Interviewer: The target is a STAS/SEC14 domain-containing protein from Flavobacteriaceae: MLVINSEIFRKVEKTYHLPVGDLYFFENIAVMQINEGEHASLKSSQYFLKKIYDFYETKNKPYGYISNRVNKYSVEVLDYQKQTDLLPNLSIYGIVAYSQFDSMNIDIEKQFCKMPVSSFNDLDKAYKYVNNYIVNKSNIIDSLIKK

The starting minibinder is: SLAAQAEKLARLIIKEGRALPNGDREVVYLFELPKKSGETVEVELTVYYRVDDGRLSRARMEAKAPETDEADEMVARARQIVLSALGVSPDVAQ

Modelled complex:
Amino acid sequence: MLVINSEIFRKVEKTYHLPVGDLYFFENIAVMQINEGEHASLKSSQYFLKKIYDFYETKNKPYGYISNRVNKYSVEVLDYQKQTDLLPNLSIYGIVAYSQFDSMNIDIEKQFCKMPVSSFNDLDKAYKYVNNYIVNKSNIIDSLIKK
Amino acid sequence: SLAAQAEKLARLIIKEGRALPNGDREVVYLFELPKKSGETVEVELTVYYRVDDGRLSRARMEAKAPETDEADEMVARARQIVLSALGVSPDVAQ
Repeated sequence: MLVINSEIFRKVEKTYHLPVGDLYFFENIAVMQINEGEHASLKSSQYFLKKIYDFYETKNKPYGYISNRVNKYSVEVLDYQKQTDLLPNLSIYGIVAYSQFDSMNIDIEKQFCKMPVSSFNDLDKAYKYVNNYIVNKSNIIDSLIKK
Repeated sequence: SLAAQAEKLARLIIKEGRALPNGDREVVYLFELPKKSGETVEVELTVYYRVDDGRLSRARMEAKAPETDEADEMVARARQIVLSALGVSPDVAQ
């Protein structure tokens, strides 16, 4: 399901329509929809990473990222670690996949991520799970700081 | 471990394939693996597989690599990464 057709769309705070895809910012979550036939890599993501950094990292709080895989595209798998090194407060990946093909590839891709990765077949469920994870993590951090 | 094998790669690209007329699926993996000299070898694995009732029921793998020293070793390393991630015994895959 596209973000614009989902229940979560009413919660979008910022939208970017880029040549490589559509990027949606929520309070605690960035959602990316890469276009058909693109190549997802560090090089192709530099502009997104800057947008994510400026919106979330400046708040110095945990946030999540969801890859909404409505389209088929190729993945530069070793770039995941390089991307996450640039985003120190990024705390969880969600991957929404719409075919059973994706389970094997997601299992490979997970091996190159040093943070929690969760797989879903429904965008609204992915958003709720990731948001709850981030809210819980933020509450734990706030408790430690106040002590 | 798969993570340790991943550290020995120079590159990995996963290209999602299409459904084939016989009901099988196709995925292409492009690996770049360093030789002892530091020069990389490009290995292309094409996996044809079928999922029945949510389980992998068959898999066949084709490899393309240049004819060079260490090529057989590089192909074997690439195959092991994919088979380990699939949870497939080498006896099941071709």

Designer: All structures and binding outcomes here are predictions, with no measurements behind them.

Interviewer: The first mutant combines p.Leu12Asn, p.Glu16Tyr and p.Arg25Trp. Binder Leu12, in strand 1, pairs backbones with target Val77 and packs against it and Phe112. Binder Glu16 and Arg25 touch target Lys72 and Phe101, respectively. Improvement or liability?

Designer: A large predicted liability, with no reliable placement on the target. Losing leucine's hydrophobic packing may contribute, but the mutations aren't separated.

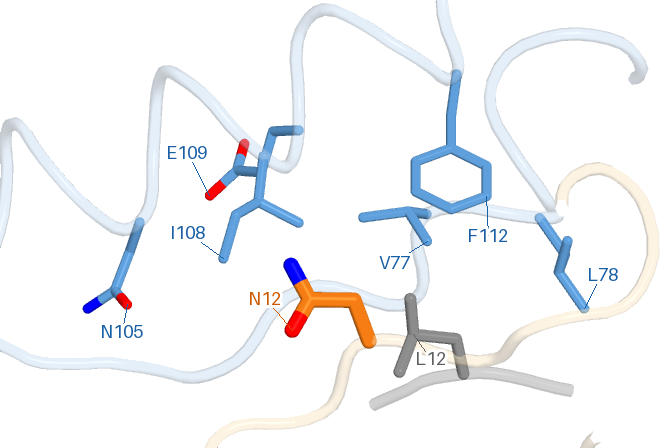
Binder p.Leu12Asn, old side chain gray and new orange, with target residues including Val77 and Phe112 in blue. In every panel, a dashed line is a polar contact in that particular model; only those that persist from model to model count as bonds in the text.

Interviewer: Take p.Ile14Pro, p.Val27Ala and p.Ser84Ala. Binder Ile14, in strand 1, pairs backbones with target Val75 and nestles against Val77, Asn105 and Ile108. Binder Val27 grazes target Asn105, while binder Ser84 has no lasting contact. Does binding go down?

Designer: Yes, predicted binding falls sharply, and the pose becomes uncertain. Proline lacks a backbone amide hydrogen, so it may disrupt the strand pairing.

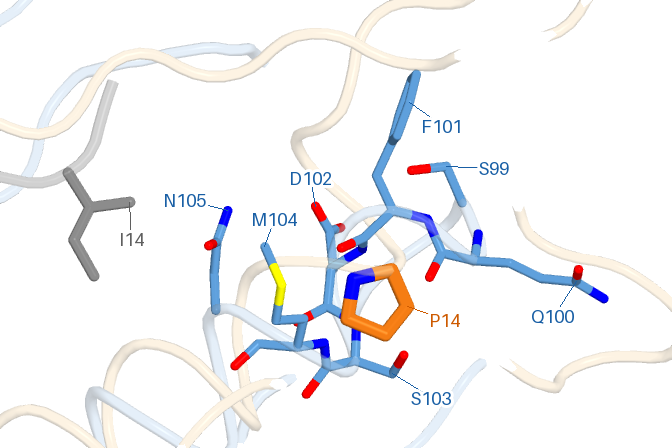
Binder p.Ile14Pro, overlaid on the earlier pose, with target Phe101, Met104 and Asn105.

Interviewer: What consequence do p.Glu16Asp, p.Asp53Gly and p.Ala71Val have? Only the binder's loop residue Glu16 touches the target, at Lys72, near the similarly charged Asp102.

Designer: Essentially none for predicted binding, so they aren't kept. Binder Asp16 forms a salt bridge with target Lys72, but probably still repels Asp102.

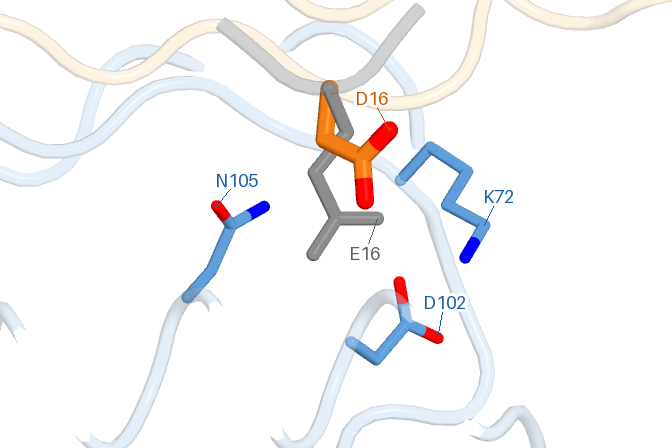
Binder p.Glu16Asp with target Lys72 and Asp102.

Interviewer: Binder Lys15, in a loop, just brushes target Ser74. Sort p.Lys15Leu: stronger, weaker or unchanged?

Designer: Predicted weaker, without a dependable pose. That faint original contact doesn't explain the loss.

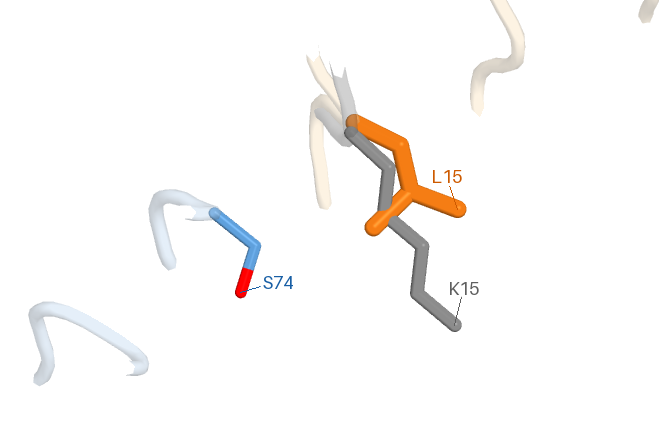
Binder p.Lys15Leu with target Ser74.

Interviewer: Do p.Ile14Asp and p.Ala19Thr help or hurt? Binder Ile14 lies against target Val77 and Ile108, and binder Ala19, in strand 2, skims target Phe101.

Designer: They hurt predicted binding badly, leaving no clear placement. Burying a charge among hydrophobic side chains is a plausible cost, though that mutation isn't isolated.

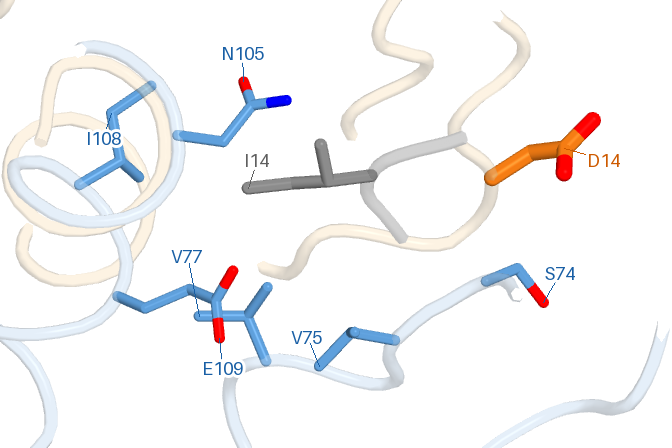
Binder p.Ile14Asp, overlaid on the earlier pose, with target Val77, Asn105 and Ile108.

Interviewer: Binder Leu9, Ile13 and Ala85 rest against target Leu78, His39 and Ile108, respectively. After p.Leu9Ile, p.Ile13Lys and p.Ala85Leu, does binding drop?

Designer: Yes, steeply in the prediction, and the new contacts are uncertain. Leucine might crowd the spot where binder helix 2 meets target Ile108, but either other mutation could matter.

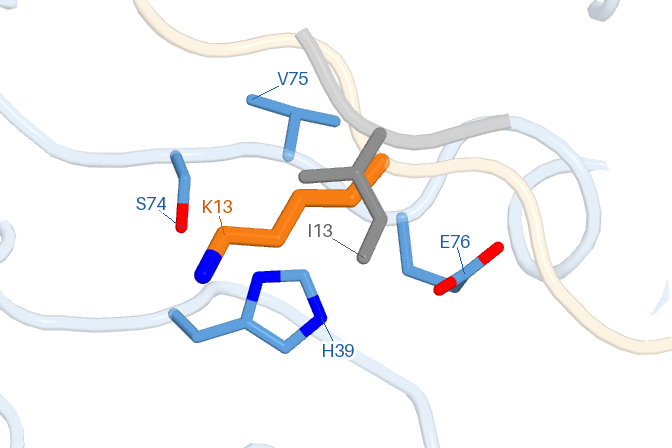
Binder p.Ile13Lys with target His39 and Glu76.

Interviewer: What follows from p.Ile14Phe with p.Tyr29Asn? Both original binder residues touch target Ile108, and binder Tyr29, in strand 3, hydrogen-bonds to target Asn105.

Designer: Modelled binding becomes much weaker, with no settled pose. Phenylalanine may be too bulky, and asparagine too short to replace tyrosine.

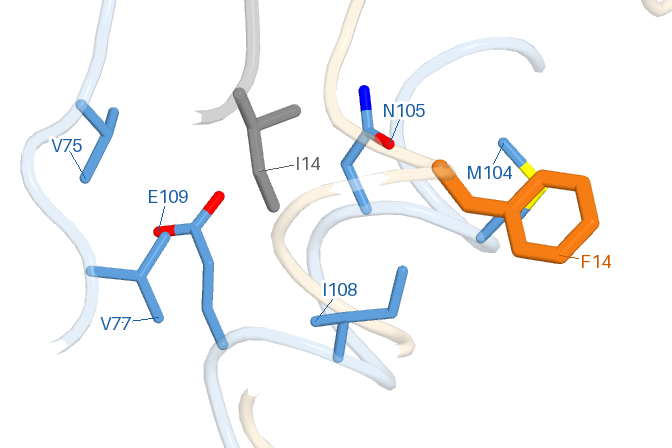
Binder p.Ile14Phe, overlaid on the earlier pose, with target Val77, Asn105 and Ile108.

Interviewer: Now p.Ile14Tyr alone, replacing the side chain facing target Val77, Asn105 and Ile108. Which bin: stronger, weaker or unchanged?

Designer: Far weaker by prediction, with no trustworthy placement. Mutating this position alone suffices, probably because the space suits isoleucine better than a large ring.

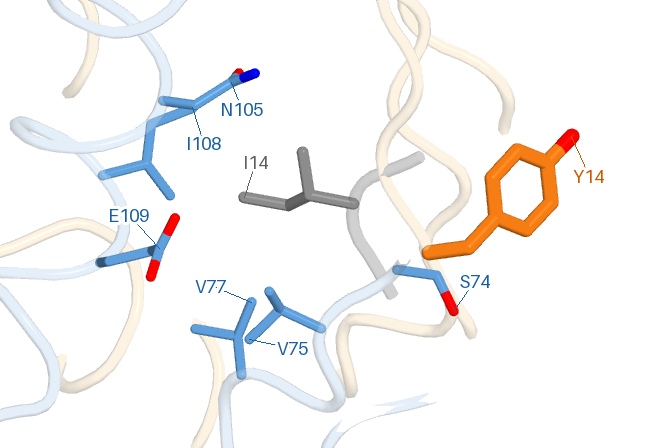
Binder p.Ile14Tyr, overlaid on the earlier pose, with target Val75, Val77 and Ile108.

Interviewer: Are p.Leu12Arg, p.Ile13Val and p.Ala76Glu an asset or a liability? Binder Leu12 meets target Val77 and Phe112, binder Ile13 meets target His39, and binder Ala76 makes no steady contact.

Designer: A severe predicted liability, so the starting sequence remains the best design so far. The pose is unresolved. A charged arginine may suit that hydrophobic patch poorly.

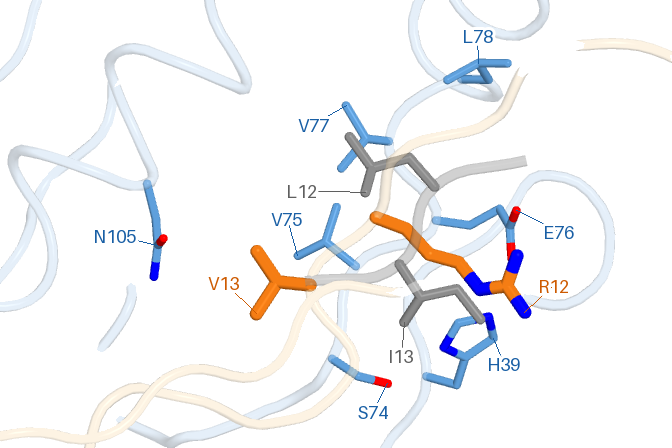
Binder p.Leu12Arg and p.Ile13Val, overlaid on the earlier pose, with target His39, Glu76 and Val77.

Interviewer: Pair p.Glu7Lys with p.Ile13Val. Binder Glu7, in helix 1, has no persistent contact, while Ile13 touches target His39. Does binding decline?

Designer: No, predicted binding rises, making this the best design so far. Binder Val13 touches target His39 and Glu76, and binder Lys15 settles against target Ser74, although binder Arg25 nears the like-charged target Lys72. The smaller valine may seat the strand better. Binder Lys7 makes no steady contact, but could still contribute.

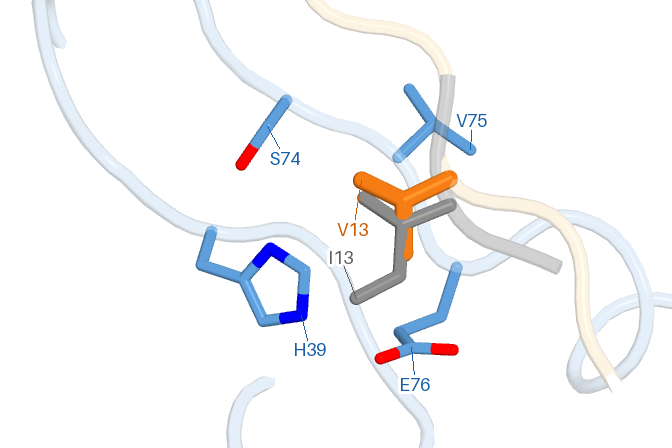
Binder p.Ile13Val with target His39 and Glu76.

Interviewer: On that background, what do p.Ile14Pro, p.Val27Ala and p.Ala93Leu do? Binder Ile14 still pairs with target Val75, binder Val27 now leans on target Phe101, and binder Ala93 has no regular partner.

Designer: Computed binding becomes far weaker, so they are dropped. No convincing pose emerges, again consistent with proline disturbing the pairing, though both proline mutants also shorten binder Val27.

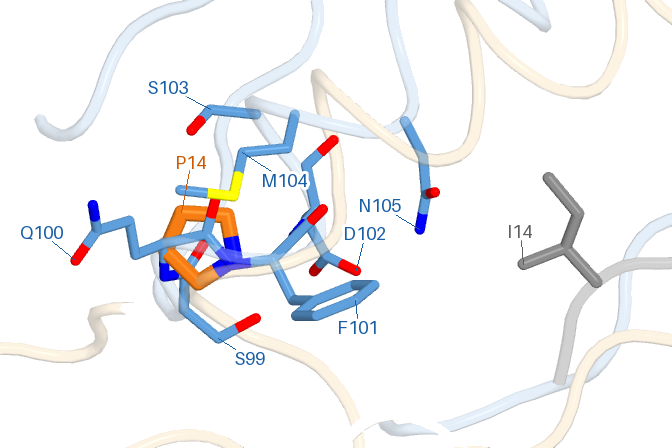
Binder p.Ile14Pro, overlaid on the earlier pose, with target Phe101, Asp102 and Asn105.

Interviewer: In the best design so far, binder Glu16 forms a salt bridge with target Lys72 and sits near Asp102. Classify p.Glu16Pro: stronger, weaker or unchanged?

Designer: Predicted stronger, and it is carried forward. Binder Pro16 packs against target Lys72, Tyr73 and Ser74, while binder Lys15 loses its packing on that serine. Proline may stiffen the loop and relieve the repulsion from target Asp102 that glutamate and aspartate would share.

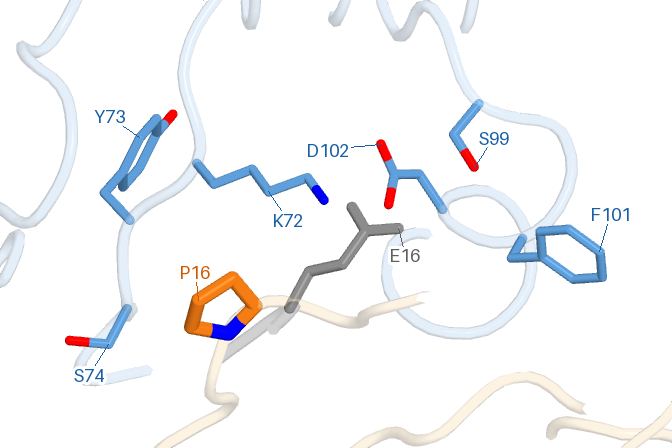
Binder p.Glu16Pro with target Lys72, Tyr73, Ser74 and Asp102.

Interviewer: Binder Tyr49, in strand 4, lies against target Phe101 and Met104. Does p.Tyr49Trp improve binding or impair it?

Designer: Neither; it's predicted to be about neutral, so tyrosine stays. Tryptophan touches the same residues, suggesting the larger ring adds little.

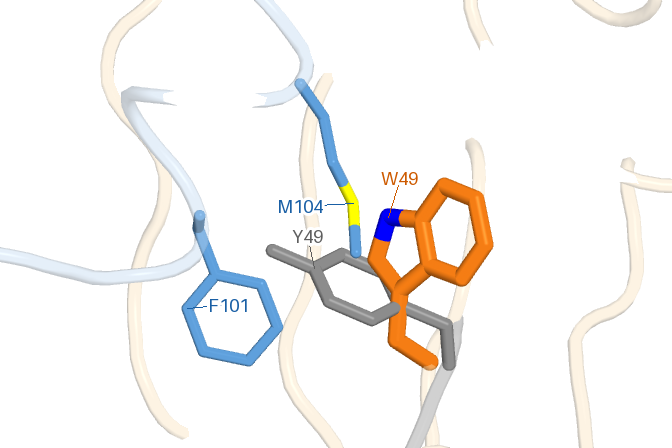
Binder p.Tyr49Trp with target Phe101 and Met104.

Interviewer: Consider p.Gly17Ile, p.Glu42Asp and p.Val82Ile. In the binder, Gly17 hydrogen-bonds through its loop backbone to target Lys72, and the others lack steady contacts. Does binding fall?

Designer: No, predicted binding goes up, and all three join the best design so far. Binder Ile17 trades that hydrogen bond for packing on target Phe101, and binder Ile82 grazes target Ile108. Added hydrophobic contact may explain the gain, but no single mutation can be credited.

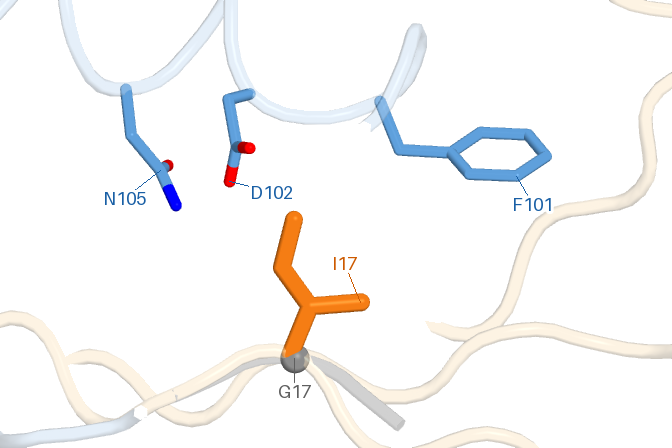
Binder p.Gly17Ile with target Phe101, Asp102 and Asn105.

Interviewer: What is the effect of p.Val27Arg with p.Arg77His? Binder Val27, in strand 3, lightly touches target Asn105 here, and binder Arg77, in helix 2, has no stable contact.

Designer: Predicted binding becomes much weaker, so neither is kept. Binder Arg27 hydrogen-bonds to target Phe101's backbone and forms a salt bridge with Asp102. Some packing appears elsewhere, but binder Leu9, Ile14 and Val51 lose their contacts with target Leu78, Ile108 and Phe101, respectively. Accommodating arginine may cost more than its polar bonds repay.

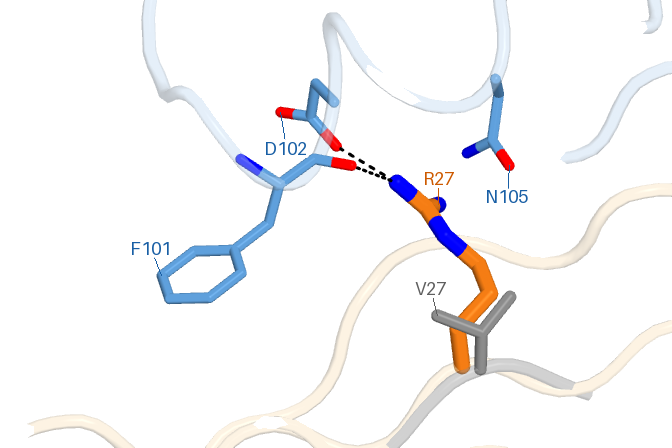
Binder p.Val27Arg with target Phe101 and Asp102.

Interviewer: Which design is best overall?

Designer: The one carrying p.Glu7Lys, p.Ile13Val, p.Glu16Pro, p.Gly17Ile, p.Glu42Asp and p.Val82Ile. It has a confidently modelled interface and is predicted to bind far better than the start: SLAAQAKKLARLVIKPIRALPNGDREVVYLFELPKKSGETVDVELTVYYRVDDGRLSRARMEAKAPETDEADEMVARARQIILSALGVSPDVAQ

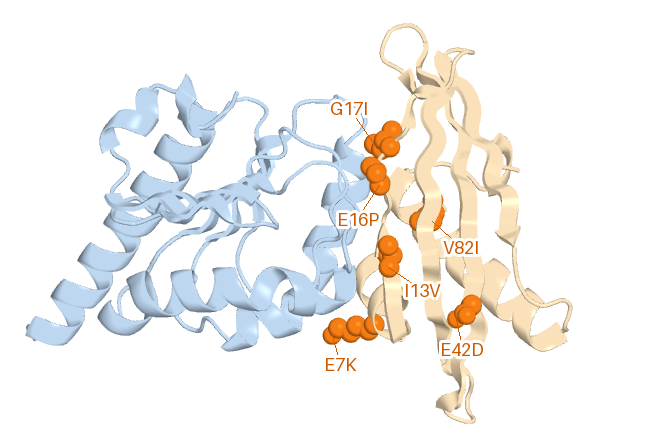
The final complex, target pale blue and binder pale orange, with side chains that differ from the start as orange spheres.

Interviewer: What does this target want from a binder?

Designer: The predictions favor a strand in which binder Leu12 and Ile14 pair backbones with target Val77 and Val75 and supply aliphatic side chains. Alongside, binder Val13 meets target His39, and binder Arg11 forms a salt bridge with target Glu76. In the following loop, they favor proline at binder position 16 and, less certainly, isoleucine at 17.

They also favor hydrophobic cover for target Phe101, Met104 and Ile108, with help from binder Tyr29, Tyr49, Val51, Ala85 and Leu86. Tryptophan serves about equally at position 49.

On the binder, they argue against tyrosine at 14 and leucine at 15. Combined mutants also caution against proline, aspartate or phenylalanine at 14, polar or charged residues at 12, and arginine at 27, even though it gains a salt bridge.